# Nanobody mutations at the surface of a family 25 carbohydrate-binding module

The target was a protein from Thermoanaerobacterales containing a family 25 carbohydrate-binding module, and the sequence used may represent a single domain. The site spanned a short helical segment, neighbouring strands and their surrounding loops. All structures and binding effects described here were model predictions, and experiments could show otherwise.

Target sequence: MYNLHPGFTISPVPSKVGEKCKIRYHGLLATSGADQVWLRTGYGTGPWQNIYDYRMNKVGPNEWEQTVEITREGQFNFCFKDSANNWDNNNGLNWSYTIRR

Starting nanobody (118 residues): QVQLVEYGGGSVQAGGYLRLSCVASGSTFSNYSMGWYRQAPGKERELVASIFIDDRTYYADSVKGRFTISRDNAKNTVYLQMNSLKPEDTAVYYCAAQDSDYPNGGYWGQGTQVTVSS

Modelled complex:
Amino acid sequence: MYNLHPGFTISPVPSKVGEKCKIRYHGLLATSGADQVWLRTGYGTGPWQNIYDYRMNKVGPNEWEQTVEITREGQFNFCFKDSANNWDNNNGLNWSYTIRR
Amino acid sequence: QVQLVEYGGGSVQAGGYLRLSCVASGSTFSNYSMGWYRQAPGKERELVASIFIDDRTYYADSVKGRFTISRDNAKNTVYLQMNSLKPEDTAVYYCAAQDSDYPNGGYWGQGTQVTVSS
């Protein structure tokens, strides 16, 4: 619905605090030749809280991976960046899941 | 603040070509990643092509080899050269911009109609 150019999978789908979710990325930054991808996470429906940039591990051609723990209830948000300060962020919409306690 | 205006849409026969342009105003263009999206009636908007601030490019599989994205930072303009057009390329085409320093928002143009008849 709000995924203009999906290029990741996430397992399990985040729903509860304490879950560890594996994100695999093969999207725009990877296929265009990025040498390093970071996963940015944050929480909330306004300005993001608890922003963190996870260095992703390259696990194959055009394939990056990171596991994150869900630490807050509410809206969990994420996007991707590379070393050249390019973003894959759904053209500013990002990606989000609703998290329960 | 960035405003985006698309030009170059129209009607063309299958196998033909069109060149879209998108002119940006209100800010420094070179710090923006640019993209073209399209939306056909009854379908979701989809990414067609992107050009990043370091000039790397991305193309959707459905347009690879037929479409070329490029930009001219001096003219604050991004282009989409569309060759070998097919009826399934019929859509409203939207220019999009993303500020590399402010990644939590994006800009959209008003769209330009492309119609490809068989």

Residues were numbered sequentially along each chain, rather than by an antibody scheme. In the starting model, the binder's CDR2 loop lay against target Leu28, Leu29, Ser32 and Asn86, CDR3 ran along Asn85, Trp87 and Asn89, and framework residues met Leu4, His5 and Asn91. Every mutation was made in the binder, and each mutant was compared with the template, the best design up to that point.

## The CDR2 flank and the base of CDR3

With Tyr58→Arg in CDR2, predicted affinity fell sharply. Tyr58 had packed against Leu28 in the target's helix, whereas the mutant could not be placed reliably on the target. A flexible, charged side chain was probably a poor substitute for a ring beside this leucine.

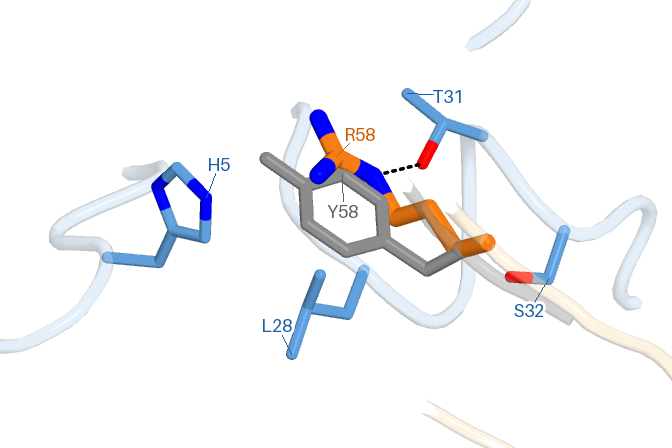
Tyr58→Arg near target His5, Leu28, Thr31 and Ser32, with the old side chain in gray, the new one in orange and target residues in blue. Throughout, dashed lines are the polar contacts of just the one model drawn; the description keeps to bonds found in a majority of the models.

For Gly106→Phe in CDR3, binding was expected to increase greatly. The glycine had only grazed target Asn91 and Gly92, but the ring packed against Asn91, plausibly covering loop surface that had been left open. Binder Tyr37 also gained a hydrogen bond to Asn91, although framework packing on target Leu4 and His5 receded. This mutant became the template.

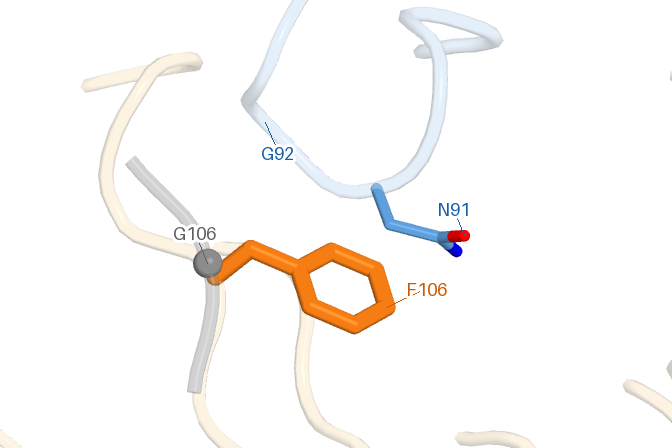
Gly106→Phe beside target Asn91 and Gly92.

## CDR3 and CDR2 around target Asn86 and Trp87

Modelling Tyr102→Arg with Pro103→Thr suggested essentially unchanged binding. Tyr102 had no persistent contact, and the arginine merely brushed the target. Thr103 kept the proline's packing on Trp87 and backbone hydrogen bond to Asn89, while adding packing on Arg40 and Cys79 and a backbone bond to Asn94. Losses elsewhere, including the bond from binder Ser33 to target Asn86, may have offset these additions. Neither mutation was kept.

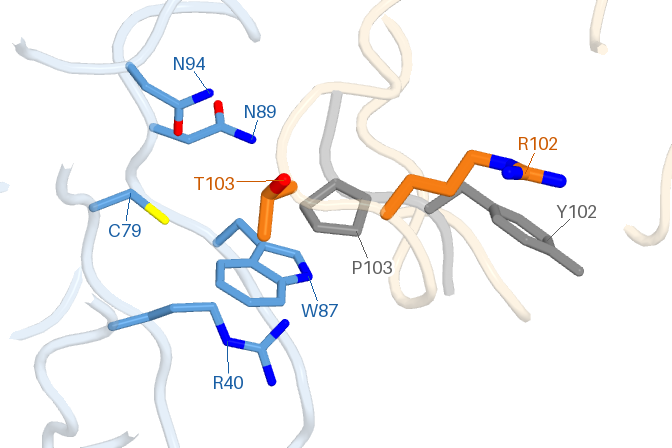
Pro103→Thr and Tyr102→Arg with target Arg40, Cys79, Trp87, Asn89 and Asn94.

Phe106→Leu was predicted to destabilize the complex. Leucine still packed on target Asn91, but binder Gln98 lost its packing on Trp87 and Ser100 its backbone bond to Asn85. A flat ring may have seated CDR3 better than a branched side chain, and Phe106 was retained.

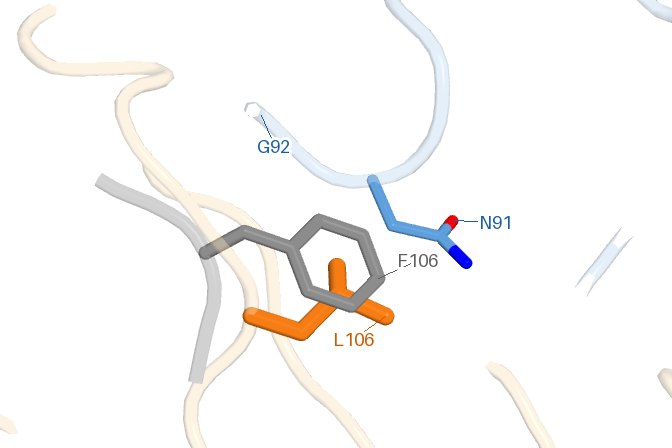
Phe106→Leu beside target Asn91 and Gly92.

After Pro103→Thr alone, the modelled interface was about as stable as before. Threonine again added packing on target Cys79 and a backbone bond to Asn94, an interaction plausibly helped by replacing proline, which has no backbone NH. However, the binder lost hydrogen bonds to Asn85 and Asn86, along with packing on Leu29. The template was unchanged.

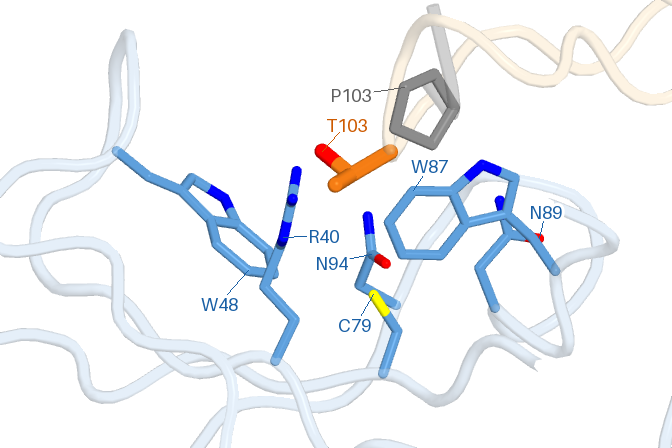
Pro103→Thr among target Arg40, Trp48, Cys79, Trp87, Asn89 and Asn94.

When Phe52→Tyr and Ile53→Tyr were introduced together in CDR2, predicted affinity dropped steeply. Phe52 had packed against target Leu28, Leu29, Ser32 and Asn86, and the Ile53 backbone had bonded to Asn86. The mutant yielded no dependable binding geometry. Added bulk and polarity may have disturbed the fit, but the pair could not show which mutation was responsible, and both were discarded.

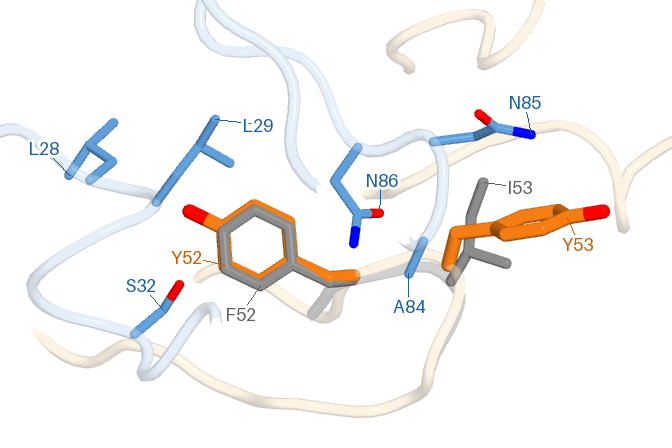
Phe52→Tyr and Ile53→Tyr near target Leu28, Leu29, Ser32, Ala84, Asn85 and Asn86.

With Gln98→Asn in CDR3, binding was expected to stay level with the template. The shorter amide preserved the hydrogen bond to target Asn89 and exchanged packing on Trp87 for a bond to its backbone. Binder Ser33 and Ser100 lost their bonds to Asn86 and Asn85, respectively. The exchange appeared even and was not adopted.

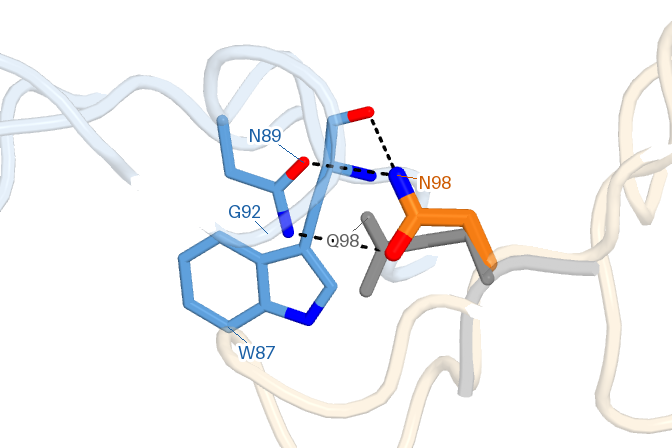
Gln98→Asn with target Trp87, Asn89 and Gly92.

Calculations for Ser50→Asn together with Gln98→Asn suggested better binding. Asn98 bonded to target Asn89 and the Trp87 backbone, as it had alone. In CDR2, Ser50 had only skimmed Leu28, and Asn50 made no lasting target contact. Elsewhere, binder Phe106 extended its packing to Gly92. Because Gln98→Asn alone had been neutral, Asn50 apparently contributed, by itself or in combination, although its contacts did not explain how. Both mutations entered the template.

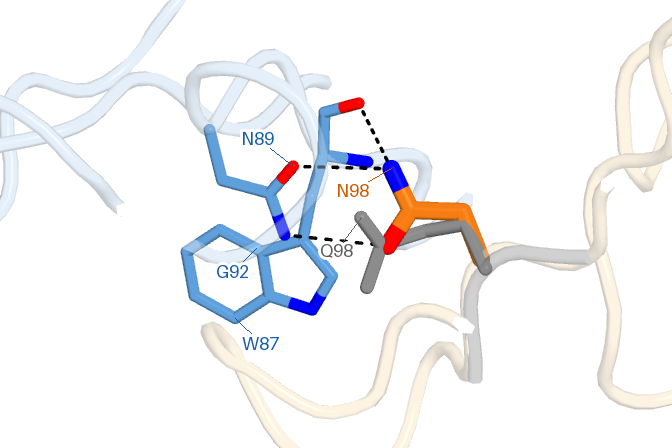
The Gln98→Asn mutation of the double mutant, with target Trp87, Asn89 and Gly92.

Phe52→Leu strongly destabilized the predicted complex. The phenylalanine had spanned target Leu28, Ser32 and Asn86, whereas leucine reached only Asn86. Binder Leu47 also lost its packing on Leu28, and Asp54 its hydrogen bond to Asn86. Leucine was hydrophobic but evidently too small to bridge helix and strand, so Phe52 stayed.

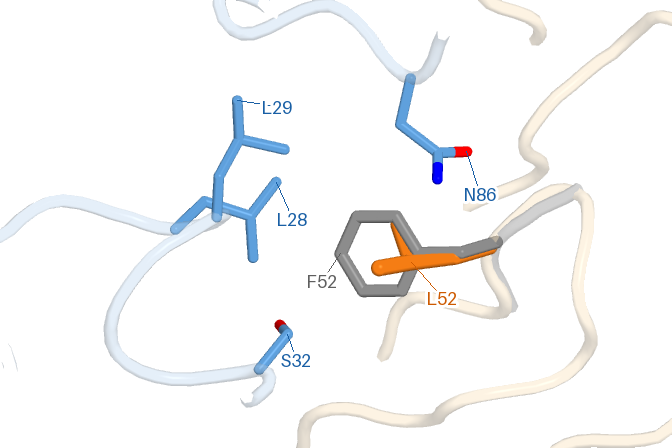
Phe52→Leu among target Leu28, Leu29, Ser32 and Asn86.

## Loop positions in CDR3 and CDR2

The interface after Tyr102→Arg alone was predicted to be about as stable as the template's. Both side chains made only glancing contact with target Trp87, so the added charge seemingly found no partner. The mutation was not kept.

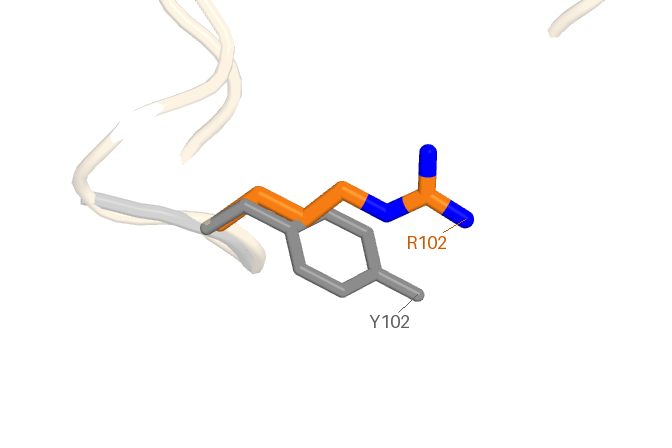
Tyr102→Arg, with no target residue close enough to be drawn.

On introducing Tyr102→Asn, predicted affinity held. The smaller side chain lost even the marginal contact with target Trp87. Similar results for aromatic, charged and small polar residues implied that this position contributed little, and the tyrosine remained.

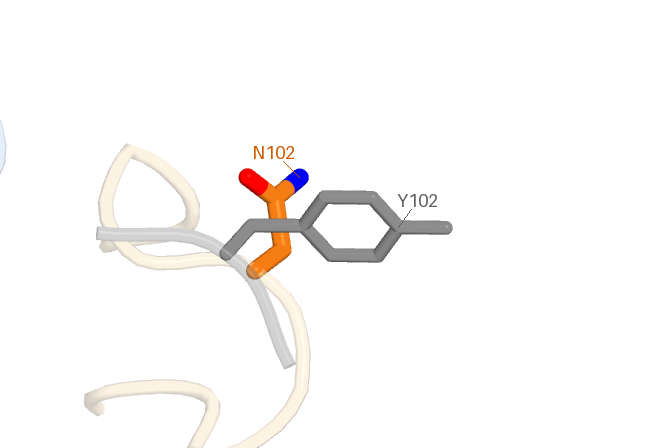
Tyr102→Asn, with no target residue near enough to appear.

For Thr57→Ser in CDR2, binding was expected to match the template. Removing the methyl group ended a faint contact with target Ser32, which had presumably offered little stabilization. Thr57 was left in place.

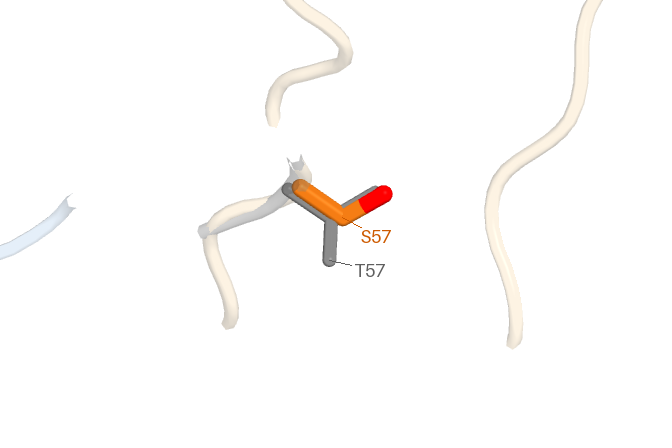
Thr57→Ser, with no target residue within drawing range.

Modelling Phe106→Leu on this template suggested much poorer binding. The ring had covered target Asn91 and Gly92, while leucine packed on Asn91 alone. Binder Trp108 also lost contact with Asn91, Glu44 with Leu4 and Phe52 with Leu28. As before, the ring appeared to support contacts beyond its own, and it was retained.

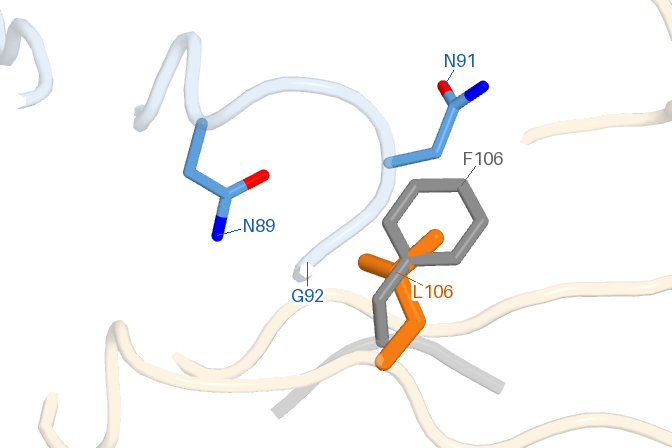
Phe106→Leu near target Asn89, Asn91 and Gly92.

Pro103→Thr, now tested alongside Asn50 and Asn98, was predicted to stabilize the complex. Threonine preserved the packing on target Trp87 and the backbone bond to Asn89, and added packing on Cys79 and a backbone bond to Asn94. This time no contacts were lost elsewhere, which may explain why a previously neutral mutation helped. Thr103 joined the template.

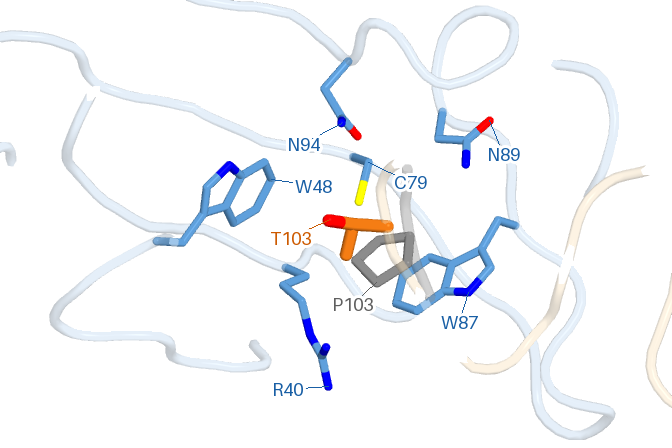
Pro103→Thr surrounded by target Arg40, Trp48, Cys79, Trp87, Asn89 and Asn94.

## The helix-facing side of CDR2 and the middle of CDR3

After Phe52→Asn combined with Thr103→His, the modelled interface was far less stable. The binder shifted on the target, and Asn52 kept none of the ring's packing on Leu28, Ser32 and Asn86. His103 still packed on Trp87 but lacked the Cys79 contact and the backbone bonds to Asn89 and Asn94. Both loops lost contacts, so the cost could not be assigned to either mutation, and neither was kept.

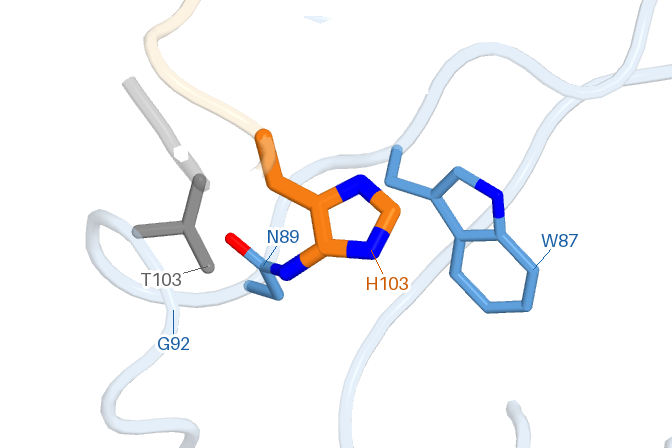
Thr103→His with target Trp87, Asn89 and Gly92, shown with the old binder laid onto the new pose.

With Phe52→Asp, predicted affinity fell sharply. No reliable placement of the binder emerged to replace the ring's contacts with target Leu28, Ser32 and Asn86. A short carboxylate would probably fill this partly hydrophobic space poorly and be costly to remove from water. The template stood.

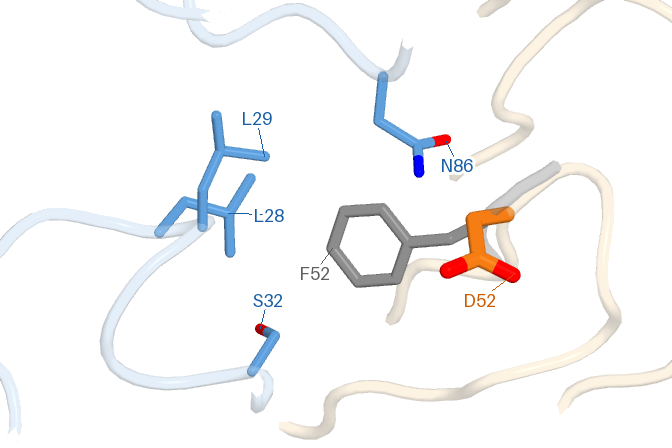
Phe52→Asp near target Leu28, Leu29, Ser32 and Asn86, with the mutant laid onto the earlier design's pose.

For Asp101→Ile in CDR3, binding was expected to remain about level. The aspartate had grazed target Trp87, and isoleucine only brushed Trp87 and Arg40. Binder Asp99 gained a backbone bond to Trp87, while Ser100 lost packing on Asn85. The position seemed too peripheral to reward a hydrophobic side chain, and the mutation was not adopted.

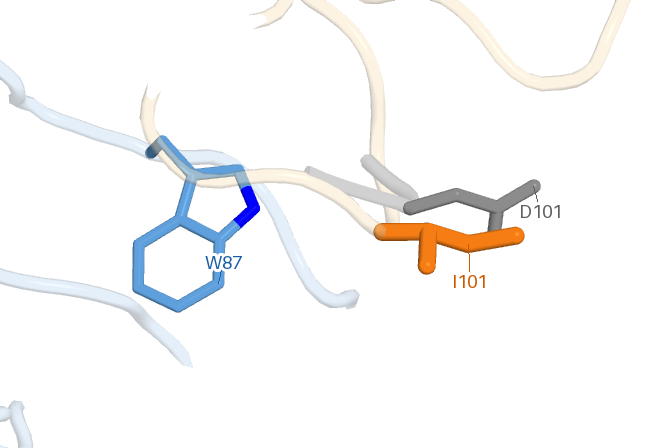
Asp101→Ile beside target Trp87.

Calculations for the nearby CDR3 mutation Asp99→Ile suggested poorer binding. Only a marginal contact with target Trp87 disappeared, and binder Arg56 gained a hydrogen bond to Ser32, so the contacts did not explain the loss. The aspartate, which may have helped shape the loop, was retained.

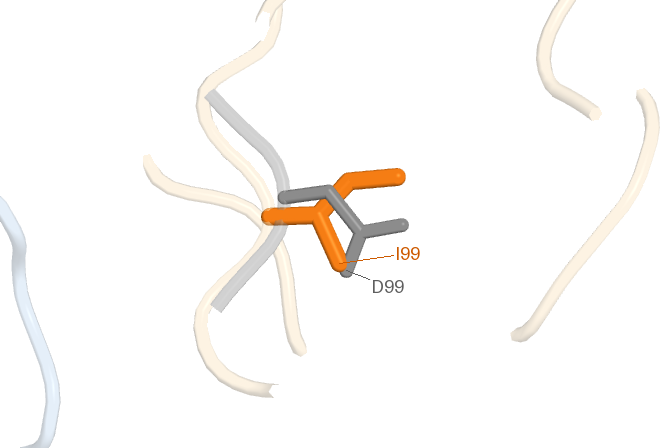
Asp99→Ile, with no target residue close enough to be shown.

Phe52→Tyr alone was predicted to destabilize the complex. Tyrosine kept the packing on target Ser32 and Asn86 but met Leu29 instead of Leu28, and new contacts from binder Arg56 and Asp99 did not compensate. The hydroxyl plausibly displaced the ring from its preferred position, and the mutation was not kept.

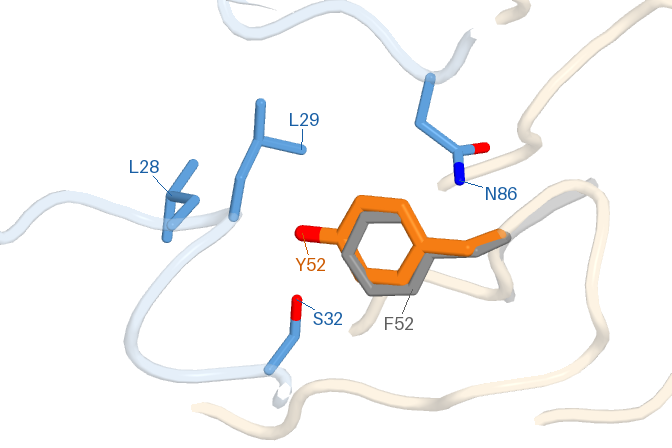
Phe52→Tyr among target Leu28, Leu29, Ser32 and Asn86.

## The resulting interface

The best design carried Ser50→Asn, Gln98→Asn, Pro103→Thr and Gly106→Phe. It was predicted to bind far better than the starting nanobody, and its interface was modelled with confidence.

Final sequence: QVQLVEYGGGSVQAGGYLRLSCVASGSTFSNYSMGWYRQAPGKERELVANIFIDDRTYYADSVKGRFTISRDNAKNTVYLQMNSLKPEDTAVYYCAANDSDYTNGFYWGQGTQVTVSS

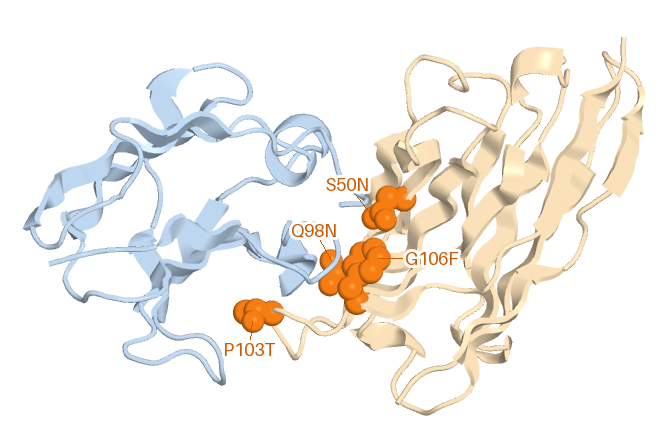
The final complex, with the target in pale blue, the binder in pale orange and side chains that differ from the start as orange spheres.

The predictions favored aromatic side chains at binder positions 52, 58 and 106. Phe52 bridged target Leu28, Ser32 and Asn86, Tyr58 rested on Leu28, and Phe106 covered Asn91 and Gly92. Polar contacts complemented this packing. Binder Asn98 bonded to target Trp87 and Asn89, while Thr103 packed on Cys79 and Trp87 and bonded through its backbone to Asn89 and Asn94. Thr103 helped only once Asn50 and Asn98 were present. Binder Asp54 bonded to target Asn86 and Arg56 formed a salt bridge with Asp82, though neither was tested by mutation.

The models disfavored smaller, charged or hydroxyl-bearing replacements for Phe52, arginine at 58, leucine at 106 and isoleucine at 99. Binder positions 57, 101 and 102 tolerated the substitutions tried but offered no predicted gain.